# Minibinder design against an Asgard thioredoxin-like protein

Target, a thioredoxin-like fold domain-containing protein from the Asgard group: MRLELLLAAPPTRRCKALEEMFKQFVSENPKLKLDIYYAGTACSIPTTRGFKKTINKTIKIPMAFINGKPIPKELHNDIEKIRAILSEEFSKGESNWDD

Starting binder: GRIEVEPDMEPGEIMDAAMNYLGFEVPPDPEEYERQMDRKYEEFIRMLERQAEEGENPELDEEAIRRILRREFRRYMRAKIRFVRERRRAQQ

Predicted starting complex, target first:
């Protein structure tokens, strides 16, 4: 499962909270991949196609992506619901990961 | 693209969304960017004003964004440049 974050640079309070939760989730599940993109900074790691398509249409910061699909914007202030979505997607197994 | 703004967004989140939308990036040479700061600020403000004139954008509070930018742009950009430098050093 590949996770992507688009955060403010420097990170705001909720950017930091989101980053910490995703890092903790990945630390508990070593097969996961987390890529963090700070706005306006260079990064050598290419994004998923879904990330690129999404930010070309509409930009909101922070944004989170699971397997190249954005988490609904209504949930970005609800860390517990995002964690539940992460756990659900993780339980589906590797055959359903990365678009 | 569009920029989505919500009432609980912090100024740095709004500024970074706007800068991404307008194609502004911190260059590899932050000292060069610091020297051009006033020019970049004027370009940024003009781009936001052009957005406002071209049509209605109910998700963008232009007056609030303009107010934040006038007071915070230099401070925000200095903080951003410092953050980029510190990350590069931490990554070796």
């Amino acid at each position: 499962m590949r996770l992507e974050l688009l955060l403010a640079a420097p990170p705001t309070r909720r950017c930091k909270a989101l980053e910490e939760m995703f890092k903790q989730f990945v630390s508990e599940n070593p097969k996961l991949k987390l890529d963090i993109y700070y706005a306006g900074t260079a990064c050598s790691i290419p994004t998923t196609r879904g990330f690129k398509k999404t930010i070309n249409k509409t930009i909101k910061i922070p944004m989170a992506f699971i397997n190249g699909k954005p988490i609904p914007k209504e949930l970005h202030n609800d860390i517990e619901k995002i964690r539940a979505i992460l756990s659900e997607e993780f339980s589906k197994g590797e055959s359903n990961w990365d678009d | 693209g569009r920029i989505e703004v919500e009432p609980d967004m912090e100024p740095g989140e709004i500024m970074d969304a706007a800068m991404n939308y307008l194609g502004f990036e911190v260059p590899p040479d932050p000292e060069e960017y610091e020297r051009q700061m006033d020019r970049k600020y004027e370009e940024f403000i003009r781009m936001l004003e052009r957005q406002a004139e071209e049509g209605e954008n109910p998700e963008l509070d232009e007056e609030a964004i303009r107010r934040i930018l006038r007071r915070e742009f230099r401070r925000y950009m200095r903080a951003k440049i410092r953050f980029v430098r510190e990350r590069r050093r931490a990554q070796q």

All structures and binding effects described here were computational predictions; none was measured experimentally.

## Binder helix 1 and its supporting helices

In round 1, D16S/F44M was a predicted improvement on the parent (the best design so far, here the starting binder) and was carried forward. Binder Ser16, in helix 1, kept the aspartate's contact with target Ala8 and hydrogen bond to the Ala9 backbone, but no longer reached Ala39. A small neutral side chain may have suited this alanine-rich patch better than a charge. Binder position 44, in helix 2, stayed off the interface, and neither edit was tested alone.

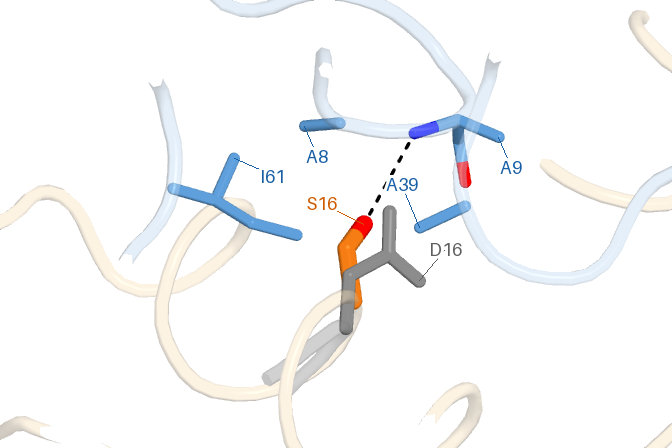
D16S (old side chain gray, new orange) is shown with target Ala8, Ala9, Ala39 and Ile61 (blue). The close-ups each come from a single predicted structure, whose polar contacts are dashed; the description keeps to bonds found in a majority of the models.

Engineered into the parent in round 2, E13V/R87W was predicted to loosen binding greatly. Binder Glu13, in helix 1, had hydrogen-bonded to target Thr12 and formed a salt bridge with Arg14, neither possible for a valine side chain. Binder Arg87, in helix 4, had rested against target Tyr38. The variant could not be placed reliably, so its contacts were unknown.

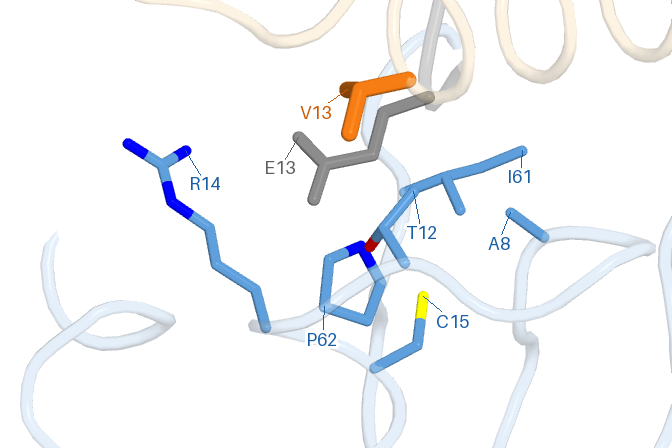
E13V is shown with target Thr12, Arg14 and Ile61.

In round 3, N20P/I45M was computed to be better than the parent and replaced it. Binder Pro20 kept the asparagine's contacts with target Ala39 and Ile59 but lost its hydrogen bond to the Gly40 backbone. The compact nonpolar ring plausibly suited this hydrophobic surface, although proline usually disturbs helices. Binder position 45, in helix 2, had no persistent target contact, and its contribution was unresolved.

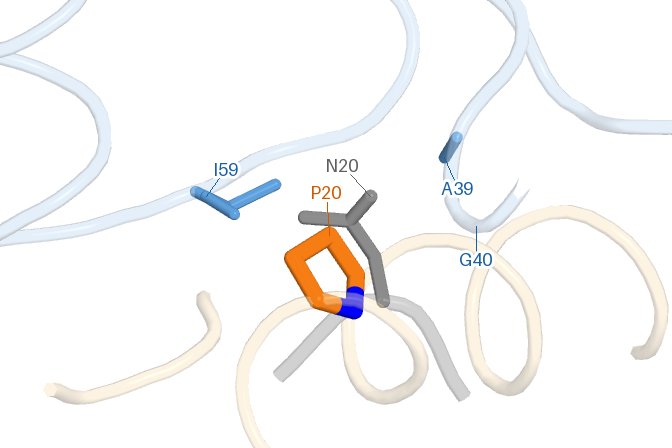
N20P is shown with target Ala39, Gly40 and Ile59.

Round 4, G12A/M37I, gave a predicted improvement and became the parent. Binder position 12 only grazed target Ala8 and Thr12 before and after, while position 37 stayed off the interface. Alanine may have steadied helix 1, as it favors helices more than glycine does. Elsewhere, binder Met19 and Glu25 gained contact with target Gly40, and binder Ser16 lost its hydrogen bond to target Ala9.

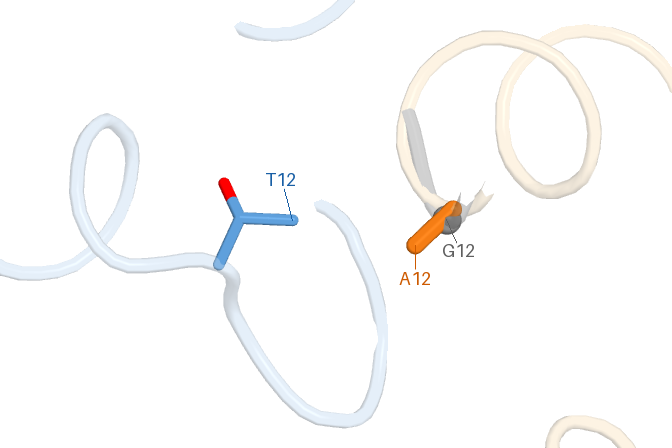
G12A is shown with target Thr12.

## Binder loops and helix 3

In round 5, E10A/A64V was predicted to weaken binding sharply. Binder Glu10, in the loop before helix 1, had only brushed target Thr12 and Arg13; alanine brushed Arg14 instead. Removing a negative charge near these arginines may have cost electrostatic attraction. Binder position 64, in helix 3, had no lasting target contact.

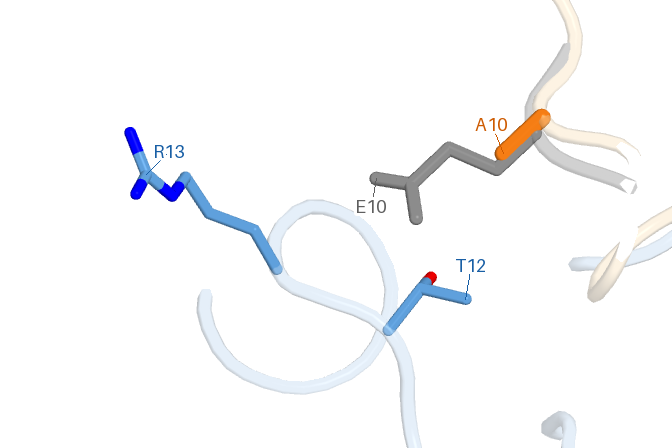
E10A is shown with target Thr12 and Arg13.

In round 6, A64V/R66E was computed to be equivalent to the parent, which was retained. Neither helix 3 position engaged the target before or after, although binder Met19, Glu25 and Val26 lost their contacts with target Gly40. The tolerance of A64V here suggested that E10A had driven the preceding decline.

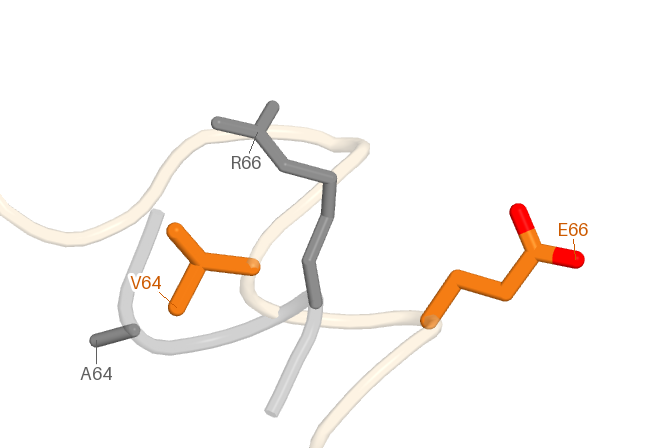
A64V/R66E is shown with the old binder laid onto the new pose and no target residue close enough to draw.

Round 7, P27G/A64V, was a predicted regression from the parent. Neither binder position made persistent target contact. Glycine may have made the loop after helix 1 too flexible. The same target Gly40 contacts disappeared as in the neutral round 6, so their loss did not explain the result.

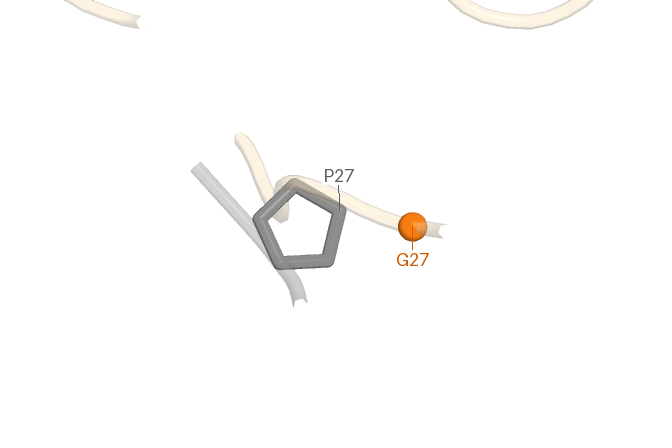
P27G is shown with the old binder laid onto the new pose and no target residue close enough to draw.

## Polar contacts along the target's loops

Introduced in round 8, D8E/Y76W was predicted to loosen binding. Binder loop residue Asp8 had formed a salt bridge with target Arg14 and hydrogen bonds to Arg14 and Asn77; the longer glutamate scarcely reached either. Binder Tyr76, in helix 4, had lain against target Ala9 and Pro10 and hydrogen-bonded to their backbone, whereas tryptophan only skimmed them. Both sites appeared to depend on precise geometry.

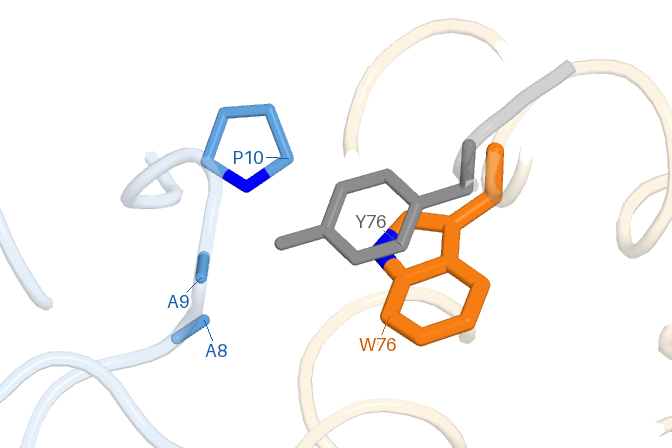
Y76W is shown with target Ala8, Ala9 and Pro10.

In round 9, E25H/Y76W was computed to be worse than the parent. Binder His25 lost the contacts that the loop glutamate had made with target Gly40 and Thr41. Binder Trp76 kept a hydrogen bond to the target Ala9 backbone, but lost the bond to Pro10 and the close packing. The larger ring again seemed a poor substitute for tyrosine.

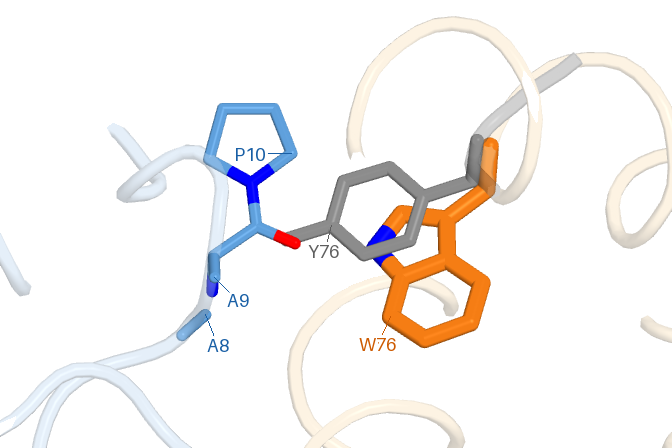
Y76W is shown with target Ala8, Ala9 and Pro10.

Round 10, E10D/Y21F, was a large predicted regression. Binder Asp10 settled against target Thr12. In helix 1, binder Phe21 still contacted target Ile59 but, lacking the hydroxyl, lost the tyrosine's hydrogen bond to the Ile55 backbone. That loss may have mattered, though binder Asp8 also lost its bond to target Asn77.

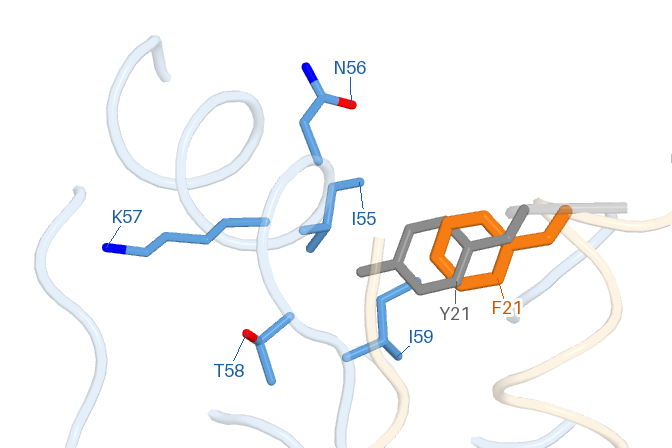
Y21F is shown with target Ile55, Thr58 and Ile59.

In round 11, E4A/Y76V was predicted to weaken binding. Binder Ala4, in the N-terminal loop, preserved the glutamate's backbone hydrogen bond with target Ile59 and contact with Lys60, but no longer reached Lys73. Binder Val76 lost all of the tyrosine's steady target contacts. Removing an acid near lysines and removing the ring were both plausible costs.

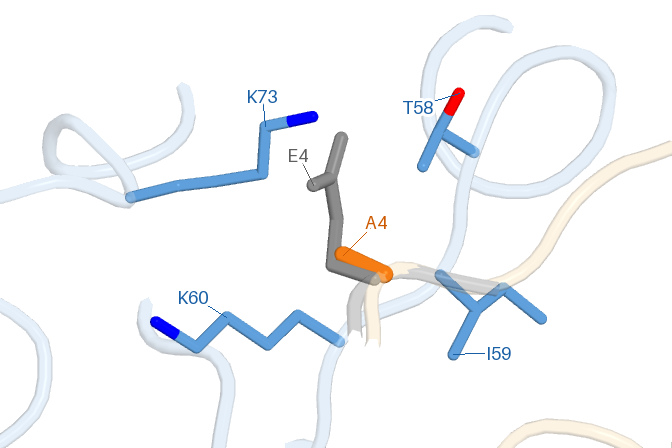
E4A is shown with target Ile59, Lys60 and Lys73.

## Packing on the target's Ile59 loop

In round 12, I3L/P20Y was computed to be worse than the parent. Binder position 3 remained at the fringe of target Ile59. Binder Tyr20 contacted target Leu6, Ala39, Ile55 and Ile59, where the parent's proline had engaged only Ile59. However, binder Glu6, Asp8 and Glu13 lost contacts with target Lys60, Arg14 and Ile61, respectively, suggesting that the added bulk shifted the binder.

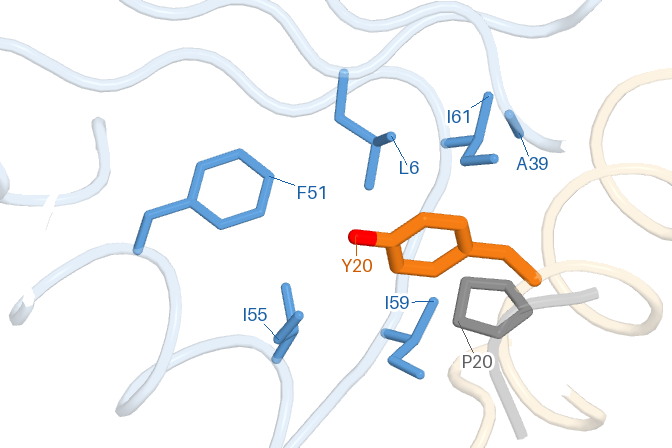
P20Y is shown with target Leu6, Ala39, Ile55 and Ile59.

Round 13, M9Q/A17L, gave a large predicted regression. Binder loop residue Gln9 exchanged the methionine's packing on target Lys60 for a hydrogen bond to the Ile61 backbone. In helix 1, binder Leu17 extended the alanine's contact with target Ile59 to Lys60 and Ile61. Hydrogen bonds from binder Asp8 to target Arg14 and from binder Tyr21 to target Ile55 were lost, possibly through crowding.

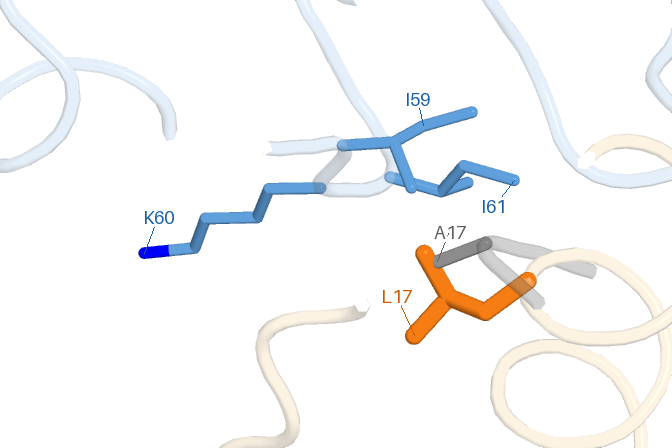
A17L is shown with target Ile59, Lys60 and Ile61.

## Contacts around target Ala9, Thr12 and Ala39

Engineered into the parent in round 14, K80M/R87V was predicted to loosen binding greatly. In helix 4, binder Lys80 had hydrogen-bonded to the backbone of target Ala9 and Ala39, which methionine's side chain could not do. Valine removed the long binder arginine that had met target Tyr38. No dependable binding arrangement emerged, as with the other Arg87 variant, but neither isolated that position.

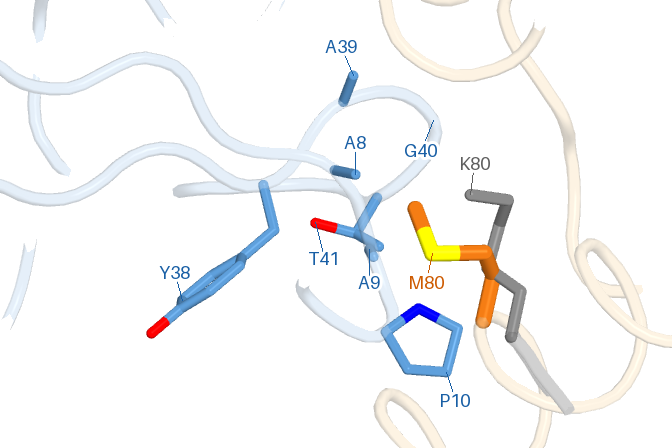
K80M is shown with the variant laid onto the earlier design's pose, beside target Ala9, Tyr38 and Ala39.

In round 15, E13S/E25R was computed to be far worse than the parent. Binder Ser13 still contacted target Ile61 but lost the Thr12 hydrogen bond and Arg14 salt bridge. Binder Arg25 had no lasting contact with target Gly40 or Thr41. Together with round 2, this suggested that binder position 13 needed glutamate's reach and charge.

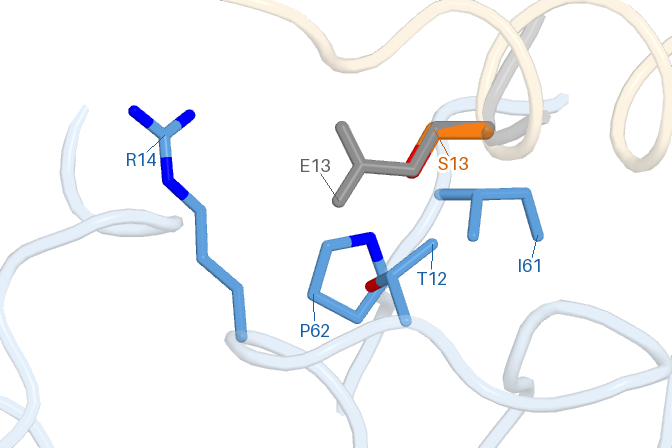
E13S is shown with target Thr12, Arg14 and Ile61.

Round 16, E10D/P20S, was a predicted regression. Binder Asp10 again lay against target Thr12, while binder Ser20 only brushed target Ala39 and Ile59, giving up the proline's nonpolar packing. Binder Tyr21 also lost its bond to target Ile55. Both Asp10 variants fared poorly despite retaining the charge, so charge alone may not have sufficed there.

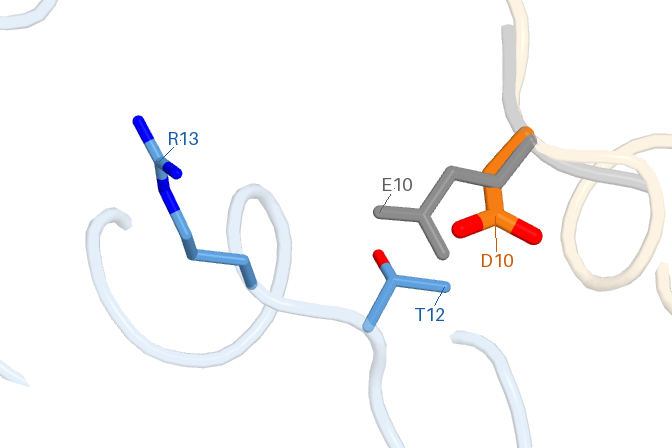
E10D is shown with target Thr12 and Arg13.

## The complex

The best design came from round 4 and carried G12A/D16S/N20P/M37I/F44M/I45M. It was predicted to bind far better than the starting binder, through a confidently modelled interface.

Final binder: GRIEVEPDMEPAEIMSAAMPYLGFEVPPDPEEYERQIDRKYEEMMRMLERQAEEGENPELDEEAIRRILRREFRRYMRAKIRFVRERRRAQQ

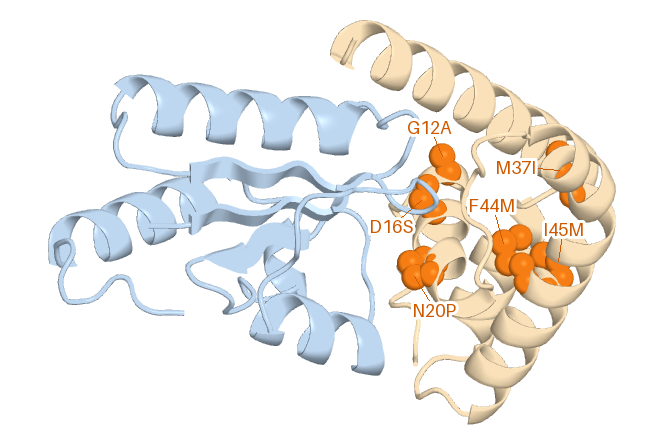
The final complex is shown with the target pale blue, the binder pale orange and side chains differing from the start as orange spheres.

## What the target wants

Because edits came in pairs, individual preferences remained inferences. The predictions favored acidic binder residues facing the target's basic patches: Asp8 and Glu13 at Arg14, Glu10 nearby, and Glu4 and Glu6 by Lys73 and Lys60. Length appeared to matter as well as charge.

At target Ile59, they favored backbone hydrogen bonds from binder Arg2 and Glu4, compact nonpolar packing from Ala17 and Pro20, and Tyr21, whose hydroxyl could reach the target Ile55 backbone. Small residues at binder positions 12 and 16 accompanied improvements.

Along target Ala9 to Pro11 and Tyr38 to Ala39, the favored arrangement combined hydrogen bond donors at binder Tyr76 and Lys80 with packing from Phe83 (never varied) and Arg87.

The predictions argued against removing these polar groups, adding bulk at binder positions 17 or 20, or replacing binder Glu25 or Pro27. Broader contact at one position did not ensure stronger predicted binding when neighboring interactions were lost.